Reading an antibody interface with an anti-sigma factor antagonist

A tryptophan sits in the middle of a mostly helical site on our target, an anti-sigma factor antagonist from Planctomycetota, with leucines and acidic side chains around it. The binder is an antibody Fv. Every structure and binding outcome here comes from computation, and none from an experiment.

Target: MKVKTQDYDNVTVVELQGELDVDFTELFQSTITNIIAAHKTGIVLDMSGVGFIDSQGLEQLLWARDYCNENNCQLRLAGLNEILTKILEITRLENEFDRYVELAEAVKSFA

Starting design: VH: QITLKESGPTLVKPTQTLTLTCTFSGFSADSISYSFSWIRQPPGKALEWLASIYRLGRKSYNPSLKSRLTVTKDTSKNQVVLTMTNMDPVDTATYYCARKDPTALKYWGQGTLVTVSS VL: DIQMTQSPSSLSTSVGDRVTITCRASQDIGILLAWYQQKPGKAPKLLIYDATKLQSGVASRFSGSGSGTDFTFTISSLQPEDVATYFCQQSHSNVLTFGQGTKLEIK

Structure prediction before any mutation:
Amino acid sequence: MKVKTQDYDNVTVVELQGELDVDFTELFQSTITNIIAAHKTGIVLDMSGVGFIDSQGLEQLLWARDYCNENNCQLRLAGLNEILTKILEITRLENEFDRYVELAEAVKSFA
Amino acid sequence: QITLKESGPTLVKPTQTLTLTCTFSGFSADSISYSFSWIRQPPGKALEWLASIYRLGRKSYNPSLKSRLTVTKDTSKNQVVLTMTNMDPVDTATYYCARKDPTALKYWGQGTLVTVSS
Amino acid sequence: DIQMTQSPSSLSTSVGDRVTITCRASQDIGILLAWYQQKPGKAPKLLIYDATKLQSGVASRFSGSGSGTDFTFTISSLQPEDVATYFCQQSHSNVLTFGQGTKLEIK
Repeated sequence: MKVKTQDYDNVTVVELQGELDVDFTELFQSTITNIIAAHKTGIVLDMSGVGFIDSQGLEQLLWARDYCNENNCQLRLAGLNEILTKILEITRLENEFDRYVELAEAVKSFA
Repeated sequence: QITLKESGPTLVKPTQTLTLTCTFSGFSADSISYSFSWIRQPPGKALEWLASIYRLGRKSYNPSLKSRLTVTKDTSKNQVVLTMTNMDPVDTATYYCARKDPTALKYWGQGTLVTVSS
Repeated sequence: DIQMTQSPSSLSTSVGDRVTITCRASQDIGILLAWYQQKPGKAPKLLIYDATKLQSGVASRFSGSGSGTDFTFTISSLQPEDVATYFCQQSHSNVLTFGQGTKLEIK
């Protein structure tokens, strides 16, 4: 699993590659907490490189949303494939996240 | 407000299985990420984490005790249940349930003392 | 399995004194560290989360600092009601671990 970040003013794009599972938890948490420590007010998770998410990965997304909210930061998801979209629907989490089809739309939503 | 209360036997014989129930009430409407944890504390000693169960049912266990522990959740009854097998006098402790929300154990039950004795 | 080493194990000092307790993690945990106060016969109470943030309703004389592996908890001016045991705890890992505790007493 790989993570890359790119800053656009007060918004950071977090590019995720691979699978969101238990082995990813510590890296993902550190990435989010570091961005917030830099006083960013927006985070976009670019999920276009994510092929699979298990229940641990879903818990990580829920954690990130709550953590951001507690720190005056807004979390947005972009680029979910059909599999991930269906997983959110089946788990009844589709309304817990602000989701965008395209990364550019998610970034512009902070304007 | 969120409240937690532990219930179960206060006296258990060696080799028996301990079952503790944590009943919670008063939900936070804005929180979507949380877990419930079981933590024990032998008299006069440090806190020891036993197990956690997350909102979506994922579980995590203390590796040194993993073979003896099971944590489950019944959302219809607002309960989290810990089962610990093969109890021994060294397991005598106060057992707490607590809720992590989202990064720290913000809410704790009052604890229940479990004595393991013949 | 992240080990948390807390020092000192006990401390006896006077009302009004500055109290400092340290916690060292066996690996980098970022800022995912909490401090708890536990009075005899009571459950622990959260004081500080994310290394530096004061929990709602907690007195401003309590503070925390640090990141990575070295963390410090401070009481700026000790009050009689602060007699308790203090614990640090990391949440960087799914395997939660606590420090051994620091018993704080007043001379």

Numbering runs sequentially along each chain. Binder residues are marked heavy-chain or light-chain, and each mutant is compared with the parent, the best design so far.

Would a mutant with heavy-chain R55K and T103V be preferred over the parent?

Result: No, the parent is predicted to bind far better. Its heavy-chain R55 backbone hydrogen-bonds to target E59, and heavy-chain T103 rests against target W63 and Y67. Both mutations look conservative, but the mutant cannot be placed reliably, and neither can be blamed alone.

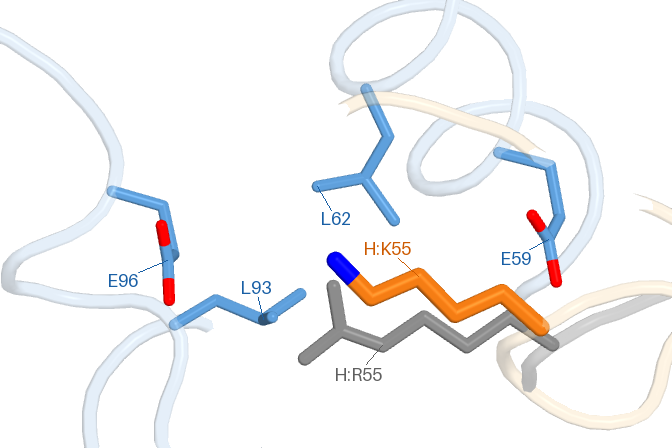
Heavy-chain R55K, overlaid on the parent's pose near target E59, L62 and E96, with the old side chain gray, the new one orange and target residues blue. The close-ups each come from a single predicted structure, whose polar contacts are dashed; some don't hold up in repeat predictions, and the text doesn't count them.

Does light-chain H92D make the complex less stable?

Result: Yes, predicted stability falls sharply. The histidine lies against target E26 and hydrogen-bonds to it. The mutant's pose is uncertain, but aspartate plausibly repels that glutamate while offering less surface.

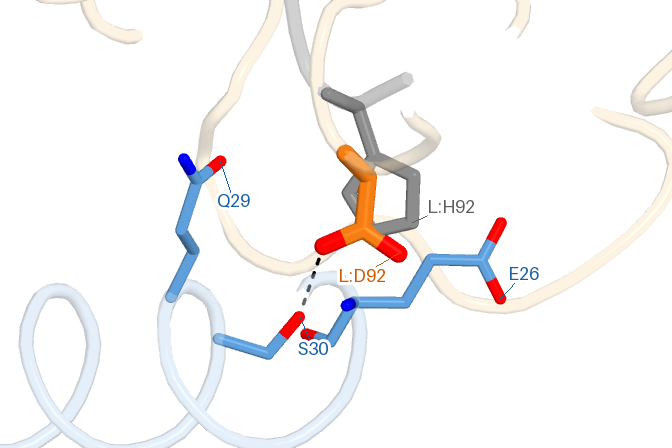
Light-chain H92D beside target E26, Q29 and S30.

True or false: does heavy-chain T103R weaken binding?

Result: True, computed binding is much weaker, with no dependable pose. The threonine in CDR-H3 fits against target W63 and Y67, where a long, charged arginine probably lacks room.

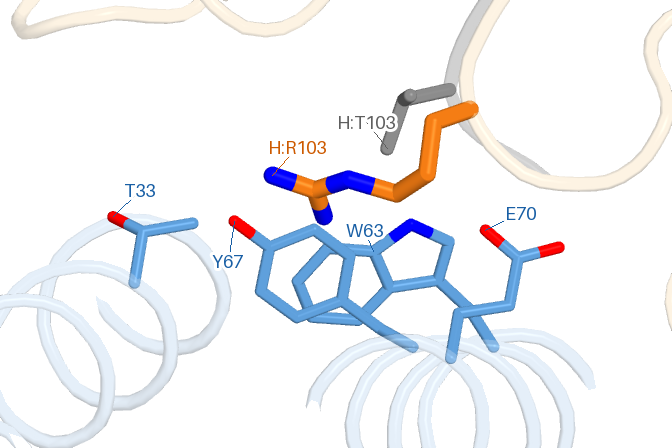
Heavy-chain T103R, overlaid on the parent's pose near target W63, Y67 and E70.

Does heavy-chain R58F disrupt association?

Result: No, modelled association improves greatly, and this mutant becomes the parent. Arginine touches target Q56, whereas phenylalanine covers both Q56 and E59. A flat ring may suit the carbon portions of these polar side chains.

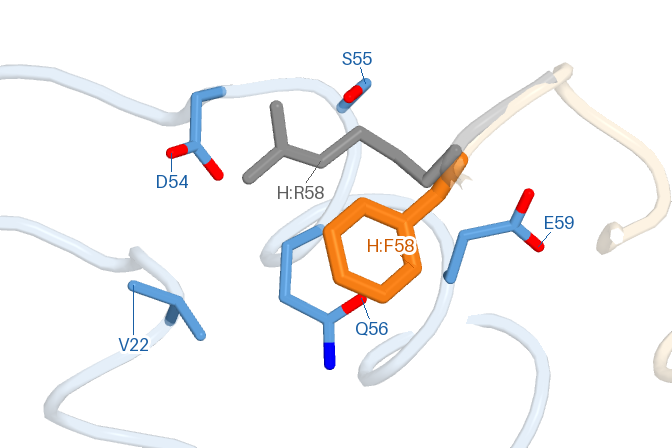
Heavy-chain R58F with target V22, Q56 and E59.

How do light-chain K53N and H92K alter the interaction?

Result: The predicted interaction is diminished. Light-chain position 53 loses its hydrogen bond to target N71, and position 92 loses its bonds to target E26 and Q29. Lysine makes no salt bridge with E26 despite their opposite charges. Either mutation could carry the cost.

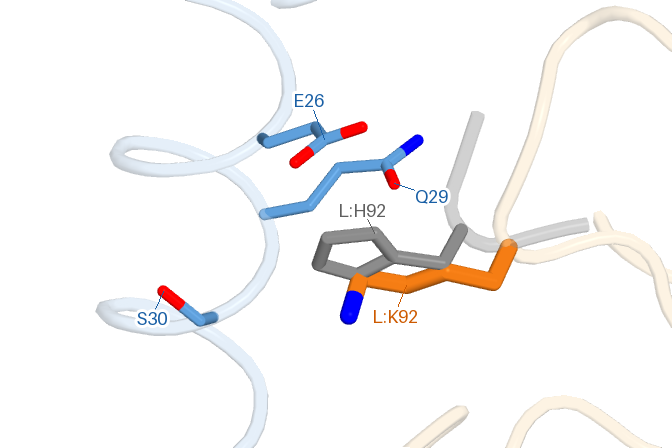
Light-chain H92K near target E26, Q29 and S30.

Would light-chain K53T be favored over the parent?

Result: No, the parent is expected to bind better. Lysine hydrogen-bonds to target N71, while threonine makes no lasting contact, which suggests that reach matters here.

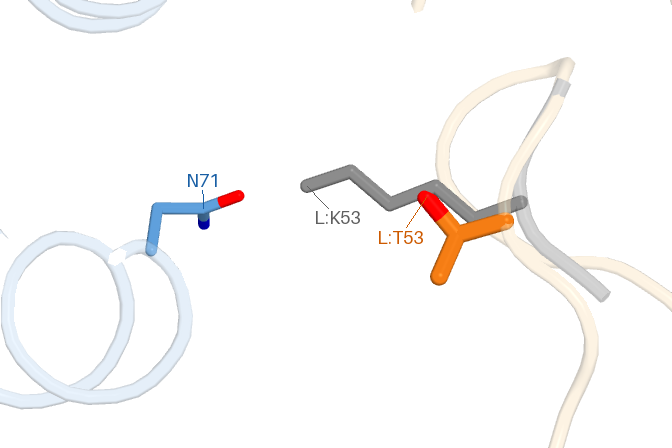
Light-chain K53T with target N71.

Do heavy-chain L56N and light-chain S93K destabilize the complex?

Result: Yes, it is predicted to be far less stable, and its pose is unresolved. Heavy-chain L56 nestles among target L58, E59, L62 and L93, while light-chain S93 only grazes target E26. Putting a polar amide among leucines is the likelier problem, though neither mutation is tested alone.

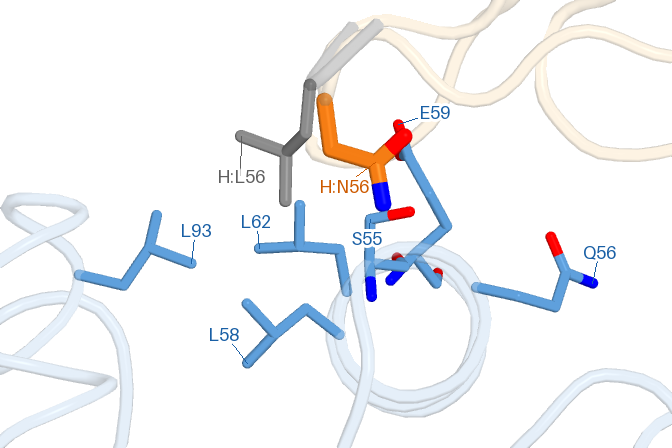
Heavy-chain L56N, overlaid on the parent's pose among target L58, L62 and L93.

True or false: with heavy-chain I32S and light-chain H92R, is binding poorer?

Result: True, modelled binding is far poorer. In the parent, heavy-chain I32 leans on target L62 and R65, and light-chain H92 on target E26. Both contacts may suffer, but no trustworthy pose shows how.

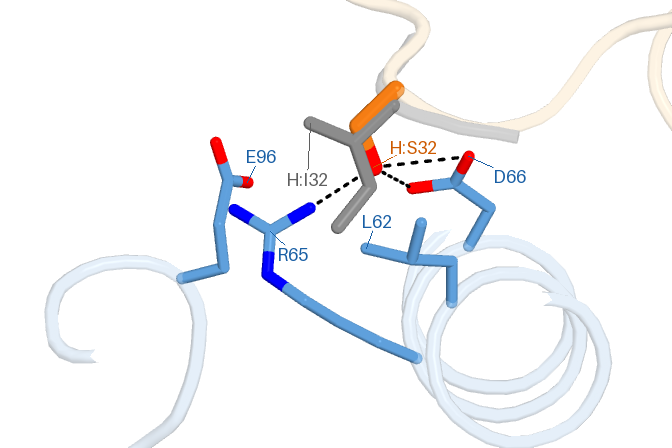
Heavy-chain I32S near target L62, R65 and D66.

Does light-chain H92Y disrupt association?

Result: No, predicted association is about the same, and the parent stays. Tyrosine loses the hydrogen bond to target E26 but still lies against it and keeps the backbone bond to target Q29. The ring may matter more than the lost bond.

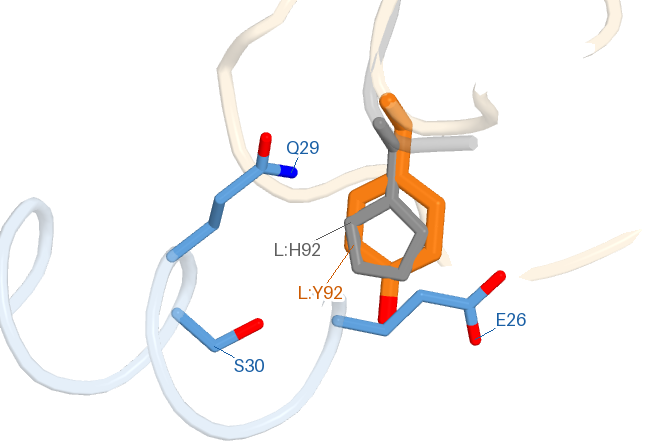
Light-chain H92Y beside target E26, Q29 and S30.

What do heavy-chain P102K and light-chain L32K do to the interaction?

Result: The computed interaction is greatly diminished, leaving no reliable pose. Heavy-chain P102 sits against target D66 and E70, and light-chain L32 against target Q29 and T33. Those acids might seem to invite lysine, but lost fit at either position could outweigh the attraction.

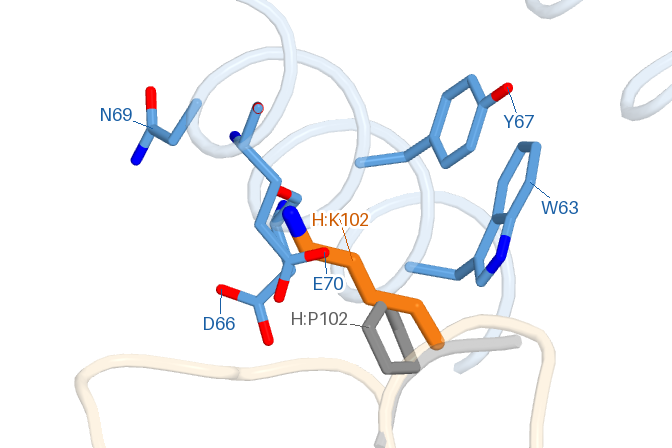
Heavy-chain P102K, overlaid on the parent's pose near target W63, D66 and E70.

Would light-chain G30T be preferred for engaging the target?

Result: Yes, it is predicted to bind better and is carried forward. Glycine makes no steady contact, whereas threonine touches target S30 and hydrogen-bonds to target T33. Nearby, light-chain Q27 gains a bond to target E26 as light-chain H92 loses one, and light-chain L32 reaches target W63. CDR-L1 as a whole seems better seated.

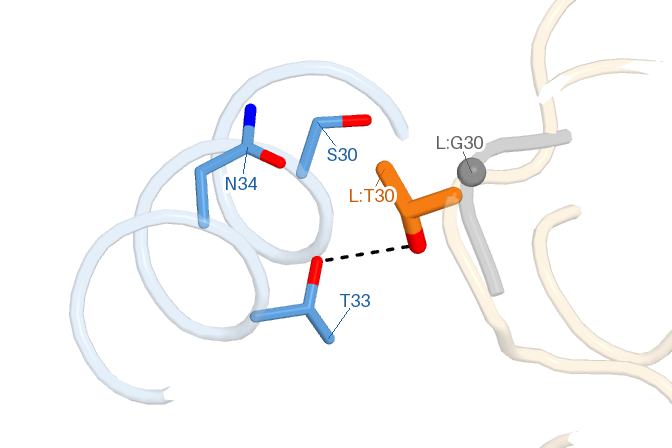
Light-chain G30T with target S30, T33 and N34.

Do heavy-chain S31R and I32G make association less stable?

Result: No, modelled stability rises, and both join the parent. The local contacts do not explain this, since both positions lose hydrogen bonds to target D66 and glycine only brushes target L62 and R65. Heavy-chain R55 now meets L62, although it also nears the like-charged R65. Glycine may let neighboring loops settle differently, but the credit belongs to the pair.

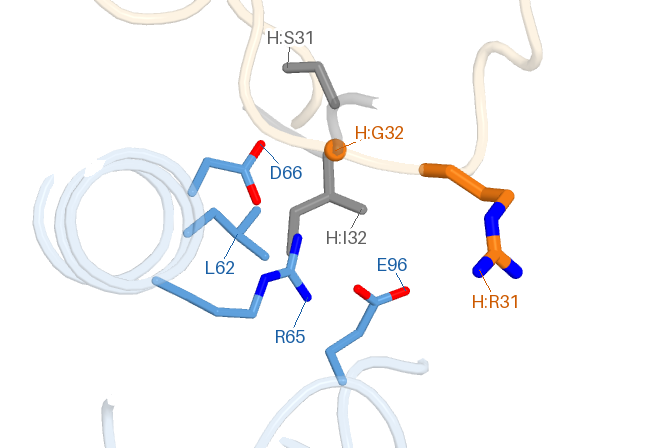
Heavy-chain S31R and I32G near target L62, R65 and D66.

True or false: do heavy-chain S33R and F58M weaken binding?

Result: True, predicted binding drops steeply, and the pose is uncertain. Heavy-chain S33 tucks against target L62, W63 and D66, hydrogen-bonding to the last two, so arginine probably crowds the helix. Methionine also removes the heavy-chain F58 ring, which in this parent covers target V22, Q56 and E59.

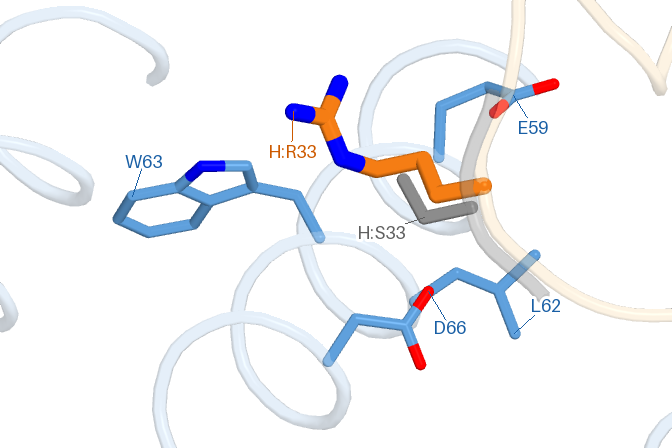
Heavy-chain S33R with target L62, W63 and D66.

Do heavy-chain R31S and light-chain T30N disrupt association?

Result: Yes, computed association is severely disrupted. Neither residue at heavy-chain 31 holds a target contact. Light-chain N30 hydrogen-bonds to target T33 and N34 but gives up packing against target S30. Light-chain L32 also leaves target W63, and heavy-chain P102 leaves target D66. The added bond apparently cannot repay these losses.

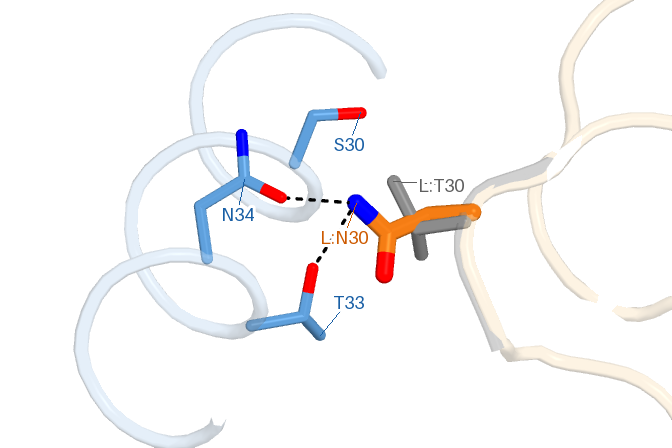
Light-chain T30N beside target S30, T33 and N34.

How do heavy-chain R55S and T103A change the interaction?

Result: The predicted interaction is much weaker. Heavy-chain S55 hydrogen-bonds to target E59 but lacks arginine's contact with target L62 and its salt bridge to target E96. Heavy-chain A103 no longer reaches target W63 and Y67. Both shortenings plausibly contribute.

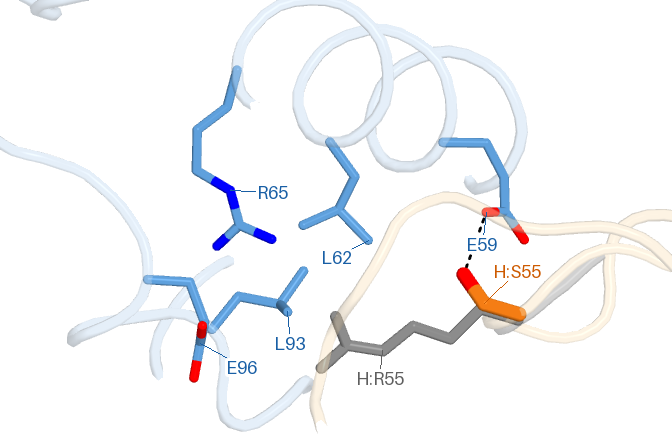
Heavy-chain R55S with target E59, L62 and E96.

Would heavy-chain F58I be chosen over the parent?

Result: No, the parent is expected to bind far better. Isoleucine touches target S55 and Q56 but loses V22 and E59. Hydrophobicity alone seems insufficient without the breadth of the ring.

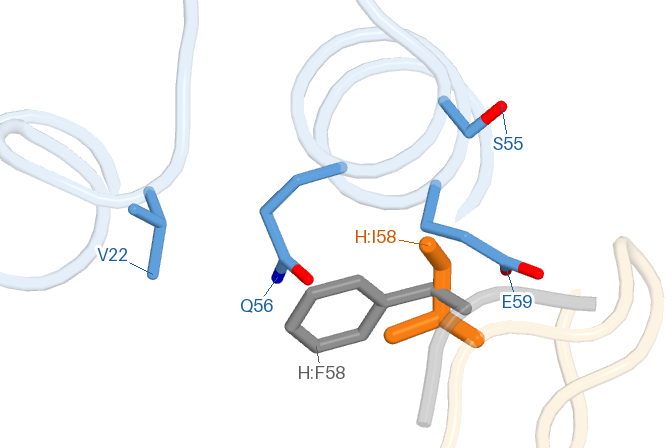
Heavy-chain F58I among target V22, S55, Q56 and E59.

Does light-chain I31H make the complex less stable?

Result: Yes, modelled stability falls. Histidine keeps isoleucine's contact with target T33 and adds a hydrogen bond to target Y67, but light-chain H92 loses its bonds to target E26 and Q29. A gain in one loop may come at another's expense.

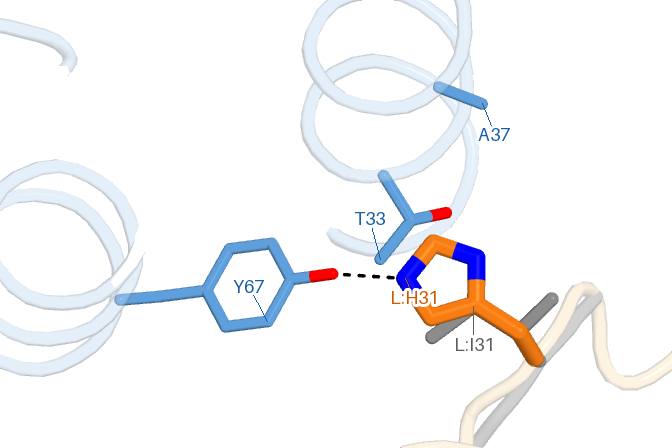
Light-chain I31H near target T33, A37 and Y67.

The best design carries heavy-chain S31R, I32G and R58F with light-chain G30T, and is predicted to bind far better than the start.

Final design: VH: QITLKESGPTLVKPTQTLTLTCTFSGFSADRGSYSFSWIRQPPGKALEWLASIYRLGFKSYNPSLKSRLTVTKDTSKNQVVLTMTNMDPVDTATYYCARKDPTALKYWGQGTLVTVSS VL: DIQMTQSPSSLSTSVGDRVTITCRASQDITILLAWYQQKPGKAPKLLIYDATKLQSGVASRFSGSGSGTDFTFTISSLQPEDVATYFCQQSHSNVLTFGQGTKLEIK

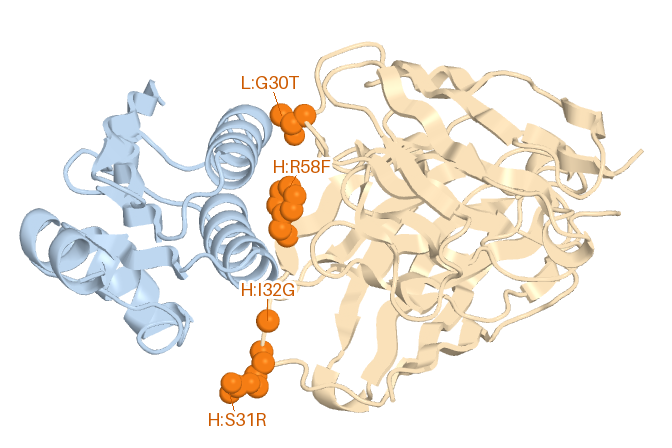
The final complex, with the target pale blue, the binder pale orange and side chains that differ from the start as orange spheres.

So what does this target want? Around target W63, the predictions favor compact residues: heavy-chain S33, P102 and T103, joined by light-chain L32. They favor heavy-chain L56 among the target's leucines, an aromatic ring at heavy-chain 58, and heavy-chain R55 reaching target E96. Heavy-chain R31 and G32 are favored as a pair. Of these positions, only heavy-chain 58 and 103 are tested singly, so the others are less certain.

In the light chain, the predictions favor threonine at 30 and isoleucine at 31 against target T33, a long lysine at 53 for target N71, and histidine or tyrosine at 92 against target E26. They disfavor long, charged side chains in the snug positions near target W63, an acid facing target E26, and new hydrogen bonds gained at the cost of existing contacts.